Student: The target is the ribonuclease P protein component from Chloroflexota: MRRELRLRRPQDFQRLRREGRVYRRPGLLLSIAPNDLSHNRYGIIVGKRIGNAVQRNRLRRQLRAVLTTFHPQLEPGLDMVWIVQKPLKGQPYPVIVRTVNDLLLQAGLVDGTVIP

The starting binder is this nanobody: QVQLAESGGGLVQPGGSLRLSCSASGGSVEFYKRGWYRQAPGKQRELVASIGYYGSSNTNYADSVKGRFTISRDNVEKRVYLEMNNLKPEDTAVYYCNARRGSSEYWGQGTQVTVSS

The two are predicted to dock like this:
């Protein structure tokens, strides 16, 4: 995922925590707020309770790969924070893809298009 | 794609009131800033009122309508309203609703408001 598409500043994560609209599925939370940019930004949170550093880094990489696949389908102008929960740990890649798709559907950001 | 449709326009006497409504379809509009614009013949389209996205309470009004017009939104029904009171002949225009997010912008087709004695 390109560096410019990453949400990285602590104040941006704090803003999403305070102002973001939250959507929930087992294993994953999504917080969304508009930005004033010409592109979307994606933040990923994997807390220490989820696993060791290797397990957390693997989850981050898997989730980034999934979000990269969805990125071209999404209209610009949103900041998104994706928060991993314990039920996602150990799930196969297709389950992660489906969970992301379901949250995007709940938020009205995709129209139910089949995932590639 | 978001599709917007205005309603509630018409002919009214000076001092009268109208309530415009803007319906939205074709996607989630809760993350869009919403607004009402107007265009009189031979003039540029101008902002009348705007309201922030869901979770924001920010509203802005043109100086010429402050105290007379009120914008509001209903996120359940996906509607935006413009309540217009104490209407004046200079308020005569086609009124358009708008939705904006980042570089995306959508307009309705407009509704005519005519204020004439």
């Amino acid at each position: 995922m390109r560096r410019e598409l990453r949400l990285r500043r602590p104040q941006d994560f704090q803003r999403l925590r305070r102002e973001g609209r939250v959507y929930r599925r087992p294993g994953l939370l999504l917080s969304i707020a508009p930005n004033d940019l010409s592109h979307n930004r994606y933040g990923i949170i994997v807390g220490k309770r989820i696993g060791n550093a290797v397990q957390r880094n693997r989850l981050r990489r898997q989730l980034r790969a999934v979000l990269t696949t969805f990125h071209p389908q999404l209209e610009p102008g949103l900041d998104m924070v994706w928060i991993v929960q314990k039920p996602l740990k150990g799930q196969p890649y297709p389950v992660i893809v489906r969970t992301v798709n379901d949250l995007l559907l709940q938020a009205g950001l995709v129209d139910g298009t089949v995932i590639p | 794609q978001v599709q917007l449709a205005e309603s509630g326009g018409g002919l009214v006497q000076p001092g009268g009131s109208l309530r415009l409504s803007c319906s939205a379809s074709g996607g989630s509009v809760e993350f869009y800033k919403r607004g009402w614009y107007r265009q009189a013949p031979g003039k540029q389209r101008e902002l009348v009122a705007s309201i922030g996205y869901y979770g924001s309470s920010n509203t802005n009004y043109a100086d010429s309508v402050k105290g007379r017009f009120t914008i509001s939104r209903d996120n359940v029904e996906k509607r935006v309203y413009l309540e217009m009171n104490n209407l004046k002949p200079e308020d005569t225009a086609v009124y358009y609703c708008n939705a904006r997010r980042g570089s995306s912008e959508y307009w309705g087709q407009g509704t005519q408001v005519t204020v004439s004695s």

Tutor: Every structure and binding effect we discuss is a prediction, and none comes from a measurement.

Student: Numbering sequentially along each chain, the binder's Tyr54 in CDR2 rests against the target's Arg21. With Y54A, would predicted binding get stronger?

Tutor: No, it would stay about the same. Alanine only grazes Arg21, so the ring's contact there seems dispensable. The starting design remains the baseline.

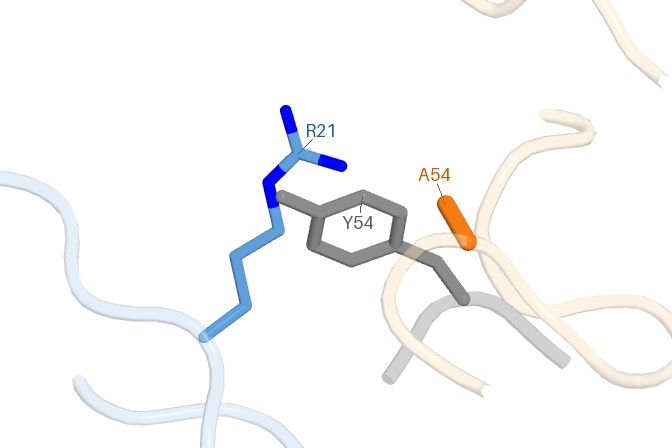
Y54A beside Arg21, with the old side chain in gray, the new one in orange and target residues in blue. Here and below, any dashes link polar atoms that lie close in one sampled model; the text counts only contacts that most of the models share.

Student: The binder's Arg101, in CDR3, forms a salt bridge with the target's Glu75, hydrogen-bonds to the backbone of Glu75 and Pro76, and lies against Gly77 and Leu78. Is the R101S variant predicted to bind less well than the baseline?

Tutor: Yes, less well, and no reliable binding arrangement emerges. Serine is probably too small to cover that stretch of the target.

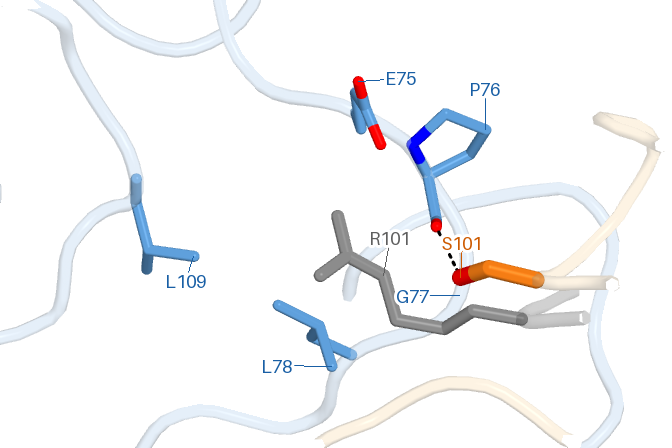
R101S near the target's Glu75, Pro76, Gly77 and Leu78.

Student: In CDR1, Glu30 lies against the target's Arg21, pairs with its charge and hydrogen-bonds to Tyr23. Do E30L and R101W together weaken or strengthen the modelled grip?

Tutor: They weaken it, leaving the binder's placement uncertain. Leucine cannot make Glu30's polar contacts, and tryptophan may be too bulky at 101, but either replacement could be responsible.

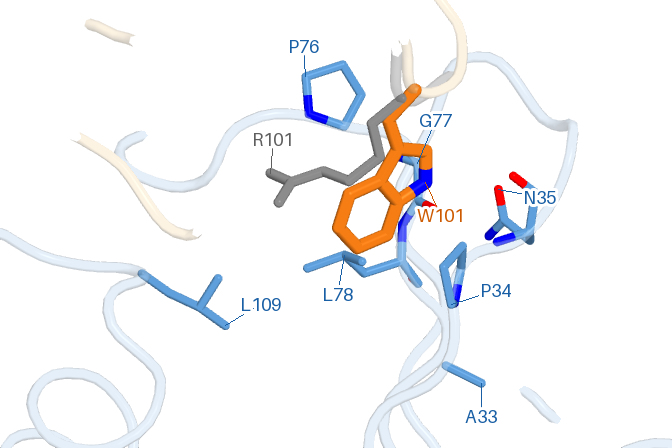
R101W laid onto the baseline's pose, near the target's Pro34, Gly77 and Leu78.

Student: Does R101N alone cost us any predicted binding, given arginine's contacts from Glu75 to Leu78 on the target?

Tutor: Yes, binding is expected to drop, again without a dependable pose. Like serine, asparagine is short and polar, which may suit the surface around Leu78 poorly.

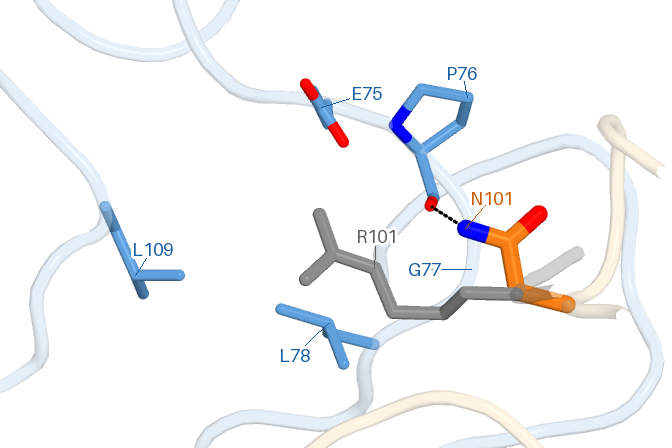
R101N near the target's Glu75, Gly77 and Leu78.

Student: Tell me whether R101L, replacing that same arginine, leaves predicted binding better or worse.

Tutor: Better, and this becomes the baseline. Leu101 nestles against the target's Pro34, Gly77 and Leu78. Evidently the salt bridge is expendable, and a medium-sized hydrophobic side chain suits this patch. CDR1 adjusts too: Ser28 gains a hydrogen bond to the target's Gly108 backbone and Tyr32 leans on Glu75, while Glu30 and Phe31 lose their packing against Arg21 and Tyr23, respectively.

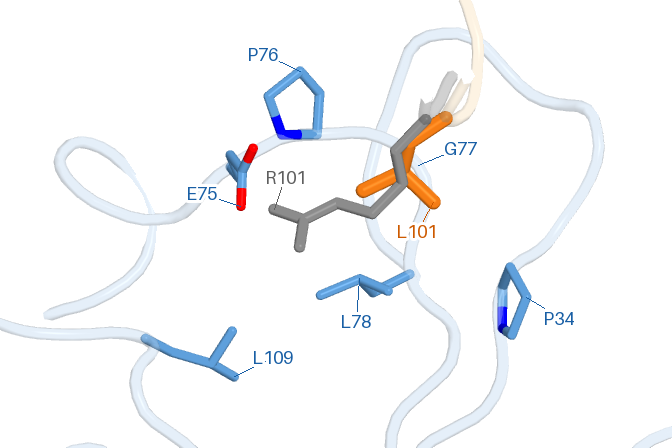
R101L among the target's Pro34, Glu75, Gly77 and Leu78.

Student: The binder's Phe31, in CDR1, sits against the target's Ile32, Pro34 and Leu78, and Tyr54 against Arg21. With F31Y and Y54H, would computed binding get stronger?

Tutor: No, it would stay about level, so neither is kept. Tyr31 contacts Ile32, Leu78 and Leu109 and hydrogen-bonds to Tyr23 and the Ala107 backbone. His54 still meets Arg21, and Ser28 gains a hydrogen bond to Glu75. The added bonds bring no net gain, perhaps because burying polar groups costs them their bonds to water.

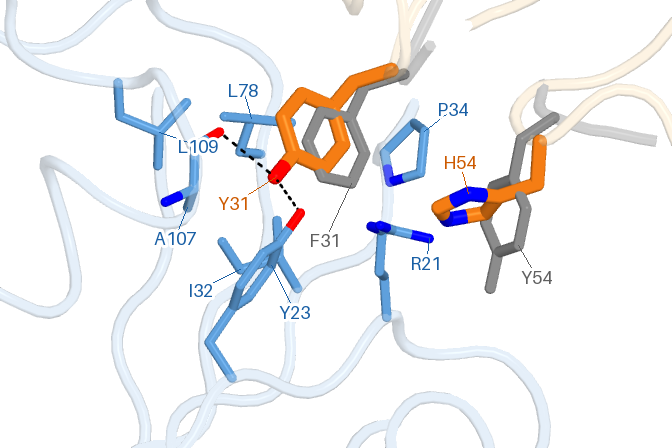
F31Y and Y54H with the target's Arg21, Tyr23, Ile32, Leu78, Ala107 and Leu109.

Student: Tyr53, in CDR2, hydrogen-bonds to the side chain and backbone of the target's Glu19 and touches Pro34. Leu101 covers Pro34, Gly77 and Leu78. Is a variant with Y53I and L101S predicted to bind less well?

Tutor: Yes, far less well, with no trustworthy pose. Both replacements shrink side chains that meet Pro34. Serine has already fared poorly at 101, so we cannot tell how much isoleucine adds to the loss.

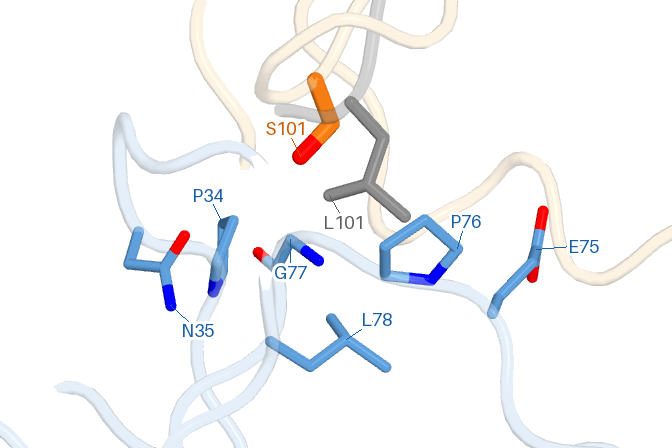
L101S laid onto the baseline's pose, near the target's Pro34, Gly77 and Leu78.

Student: The binder's Ser28 hydrogen-bonds to the backbone of the target's Gly108. Does S28T weaken or strengthen the predicted grip?

Tutor: Neither, it is essentially unchanged, and serine stays. Threonine trades that bond for contact with Leu109, while Tyr32 stops leaning on Glu75. The gains and losses may simply cancel.

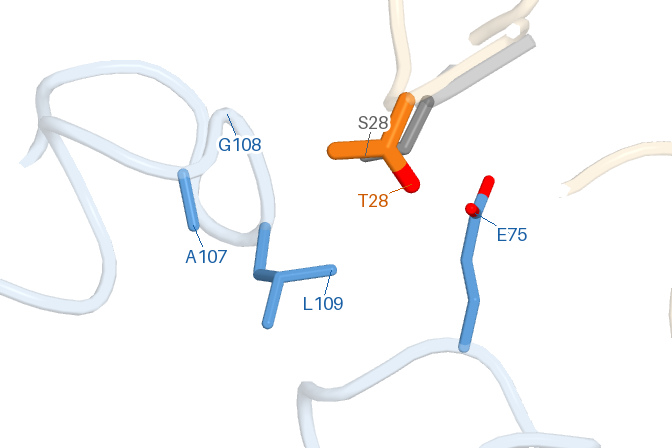
S28T near the target's Ala107, Gly108 and Leu109.

Student: Does F31E cost any predicted binding, with Phe31 lying against the target's Ile32, Pro34 and Leu78?

Tutor: No, modelled binding holds, but the binder sits differently and Glu31 touches only Pro34. That is no evidence that the original hydrophobic site accepts a charge, and the contacts don't explain the tie. We keep phenylalanine.

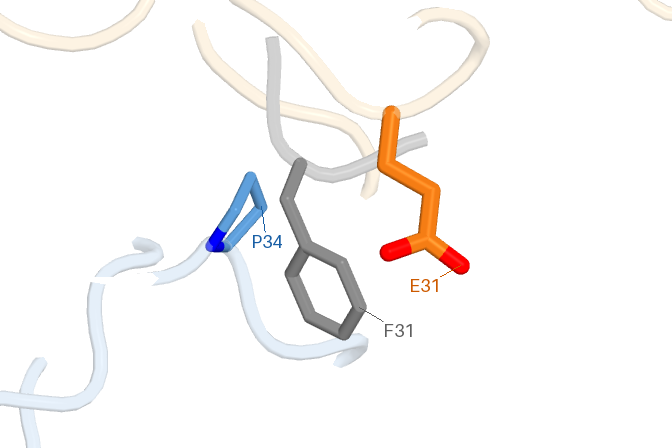
F31E beside the target's Pro34, with the old binder laid onto the new pose.

Student: In CDR1, Tyr32 both hydrogen-bonds to and rests on the target's Glu75. Tell me whether Y32P leaves predicted binding better or worse.

Tutor: Much worse, and the binder finds no convincing placement. Proline cannot donate that hydrogen bond, and its constrained backbone may also distort the loop that holds Phe31.

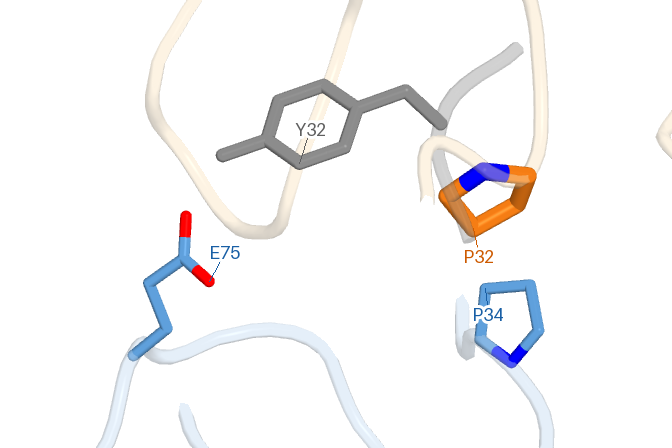
Y32P laid onto the baseline's pose, near the target's Pro34 and Glu75.

Student: Gly27, also in CDR1, only brushes the target's Glu75. If the binder carried G27R, would its computed binding get stronger?

Tutor: Yes, and this variant is our new baseline. Arg27 hydrogen-bonds to the target's Gln73 backbone and lies along Leu109 and Asp111, so its length probably recruits surface that glycine cannot reach. Ser28 now bonds to Gly108 through its own backbone, and Phe31 regains Tyr23, although Tyr32 loses its packing on Glu75.

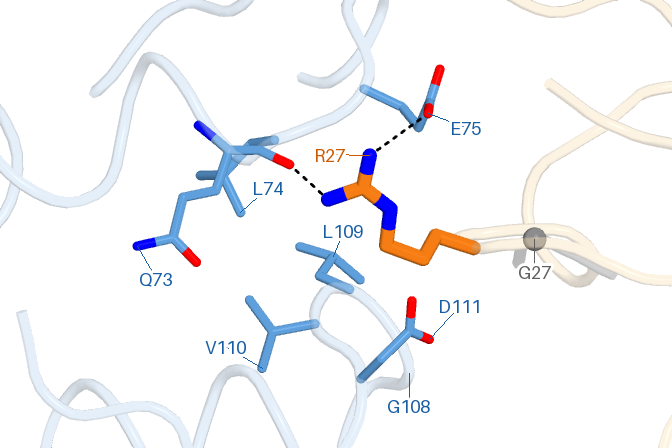
G27R with the target's Gln73, Glu75, Leu109 and Asp111.

Student: Gly102, in CDR3, makes only glancing contact with the target's Asp36, Leu37 and Gly77. Is the G102A variant expected to bind less well?

Tutor: No, about as well, so the baseline stands. The added methyl meets Pro76, and Glu30 forms a salt bridge with Arg21. There seems to be room for alanine, but little to gain from it.

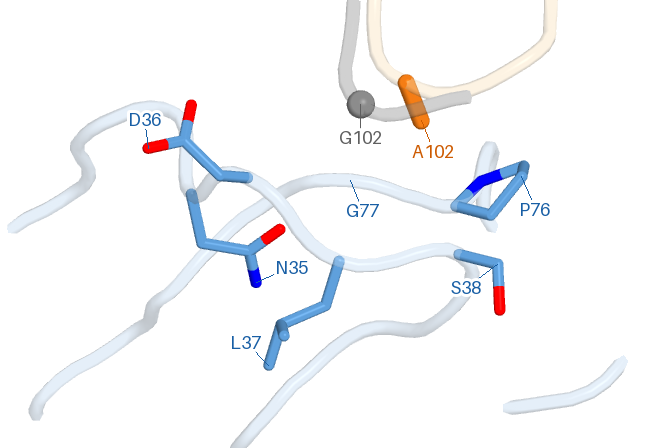
G102A near the target's Asp36, Leu37, Pro76 and Gly77.

Student: The binder's Phe31 now contacts the target's Tyr23, Ile32, Pro34, Leu78 and Leu109. Does F31L weaken or strengthen the modelled grip?

Tutor: It weakens it greatly, and no pose is well supported. Hydrophobicity alone seems insufficient: in this arrangement, spanning those residues probably takes a broad, flat ring.

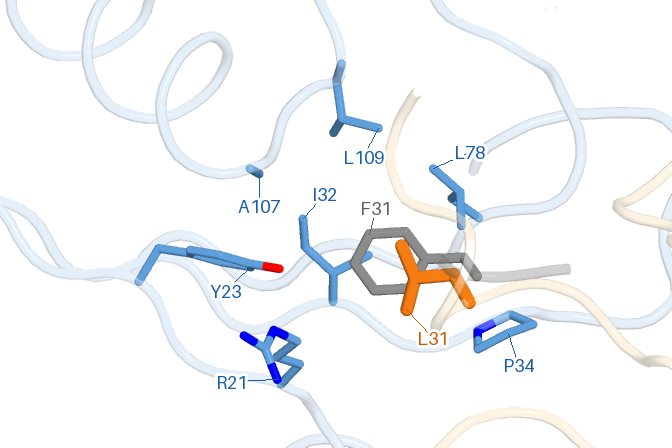
F31L laid among the target's Tyr23, Ile32, Pro34, Leu78 and Leu109.

Student: Tyr54 rests on the target's Arg21, and Ser103, in CDR3, on Ser38. Do Y54F and S103G together cost us predicted binding?

Tutor: Yes, the prediction falls, and both are dropped. Phe54 lies against Glu19 instead, and Gly103 makes no lasting contact. Phe31 also loses Tyr23, and Leu101 loses Pro34. Since position 54 tolerates alanine, a looser CDR3 is a plausible cause, but neither replacement is tested alone.

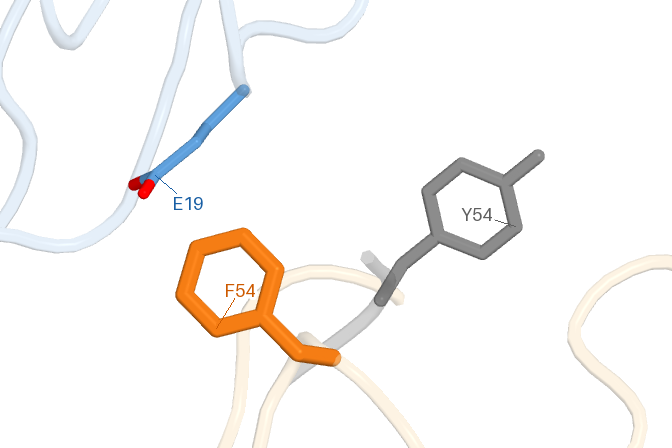
Y54F beside the target's Glu19, with the old binder laid onto the new pose.

Student: Back to Phe31 and its cluster of target residues around Ile32 and Leu78. Tell me whether F31V leaves predicted binding better or worse.

Tutor: Far worse, with no credible pose. Valine is even smaller than leucine and presumably leaves much of the ring's space empty. Glutamate's tie, in a different pose, remains the unexplained exception.

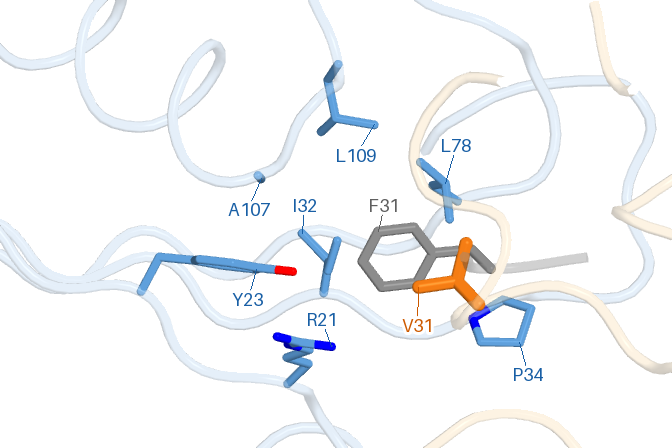
F31V amid the target's Tyr23, Ile32, Pro34, Leu78 and Leu109.

Student: In the baseline, Glu30 just grazes the target's Ala107, while Tyr53 hydrogen-bonds to the Glu19 backbone and touches Pro34. With E30D and Y53F, would predicted binding get stronger?

Tutor: Yes, it would, and both enter the baseline. Asp30 forms a salt bridge with Arg21, and Phe53 settles against Arg21, Ala33 and Pro34. The shorter acid may position its charge better, and losing the hydroxyl may free the ring to fit more snugly. The credit belongs to the pair.

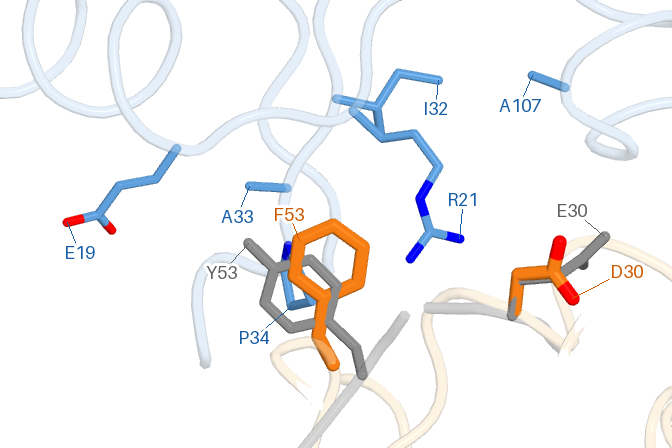
E30D and Y53F with the target's Glu19, Arg21, Ala33, Pro34 and Ala107.

Student: Arg27 now hydrogen-bonds to the target's Gln73 backbone, runs along Leu109, Val110 and Asp111, and forms a salt bridge with Asp111. Phe53 covers Arg21, Ala33 and Pro34. Is a variant with R27Y and F53L predicted to bind less well?

Tutor: Yes, much less well. Tyr27 touches Glu75 and Leu109 but lacks arginine's polar contacts, and Leu53 retains only Pro34. Either loss could matter. New contacts from the binder's Ser28 to Gly108 and Tyr106 to Glu75 evidently don't compensate.

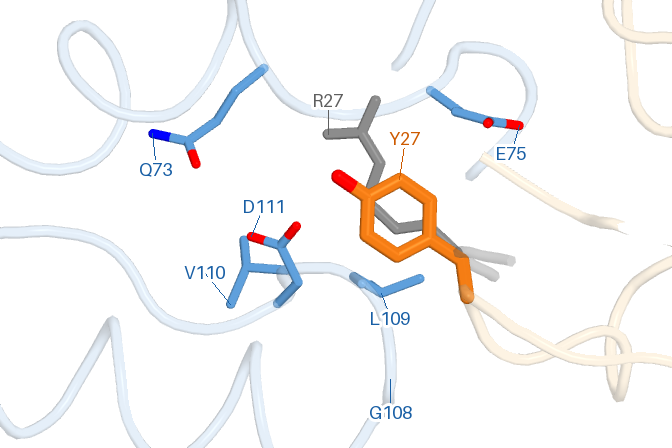
R27Y near the target's Gln73, Glu75, Leu109 and Asp111.

Student: Which design comes out best overall?

Tutor: The one carrying G27R, E30D, Y53F and R101L. It is predicted to bind far better than the start, with a confidently modelled interface: QVQLAESGGGLVQPGGSLRLSCSASGRSVDFYKRGWYRQAPGKQRELVASIGFYGSSNTNYADSVKGRFTISRDNVEKRVYLEMNNLKPEDTAVYYCNARLGSSEYWGQGTQVTVSS

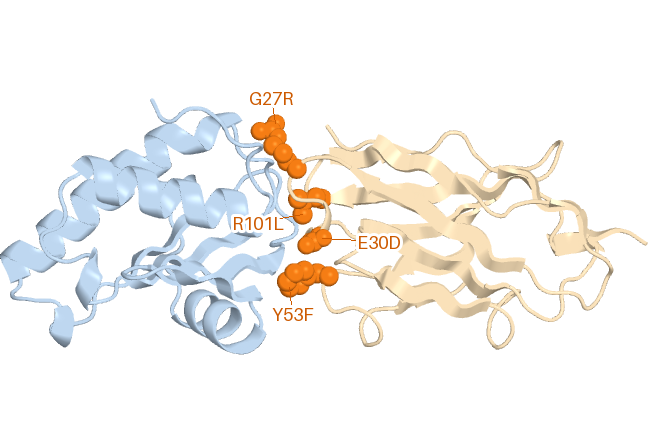
The final complex, with the target in pale blue, the binder in pale orange and side chains that differ from the start as orange spheres.

Student: What does this target want from a binder?

Tutor: The predictions favor a hydrophobic center with polar contacts around it. At the center, they favor an aromatic ring at binder position 31 against the target's Tyr23, Ile32, Leu78 and Leu109, and leucine at 101 against Pro34, Gly77 and Leu78. Phenylalanine at 53 covers Arg21, Ala33 and Pro34, though its benefit appears only alongside aspartate at 30, which pairs with Arg21.

Around the edge, they favor arginine at 27, reaching the target's Gln73 and Asp111, and keeping Tyr32 bonded to Glu75. Binder positions 28, 54 and 102 tolerate some replacements without an evident gain.

They argue against leucine or valine at 31, proline at 32 and short polar side chains at 101. Aliphatic residues at 53 and tryptophan at 101 are also suspect, though they appear only with other replacements. Extra hydrogen bonds alone promise little; the predictions favor filling the hydrophobic surface with side chains of suitable size and shape.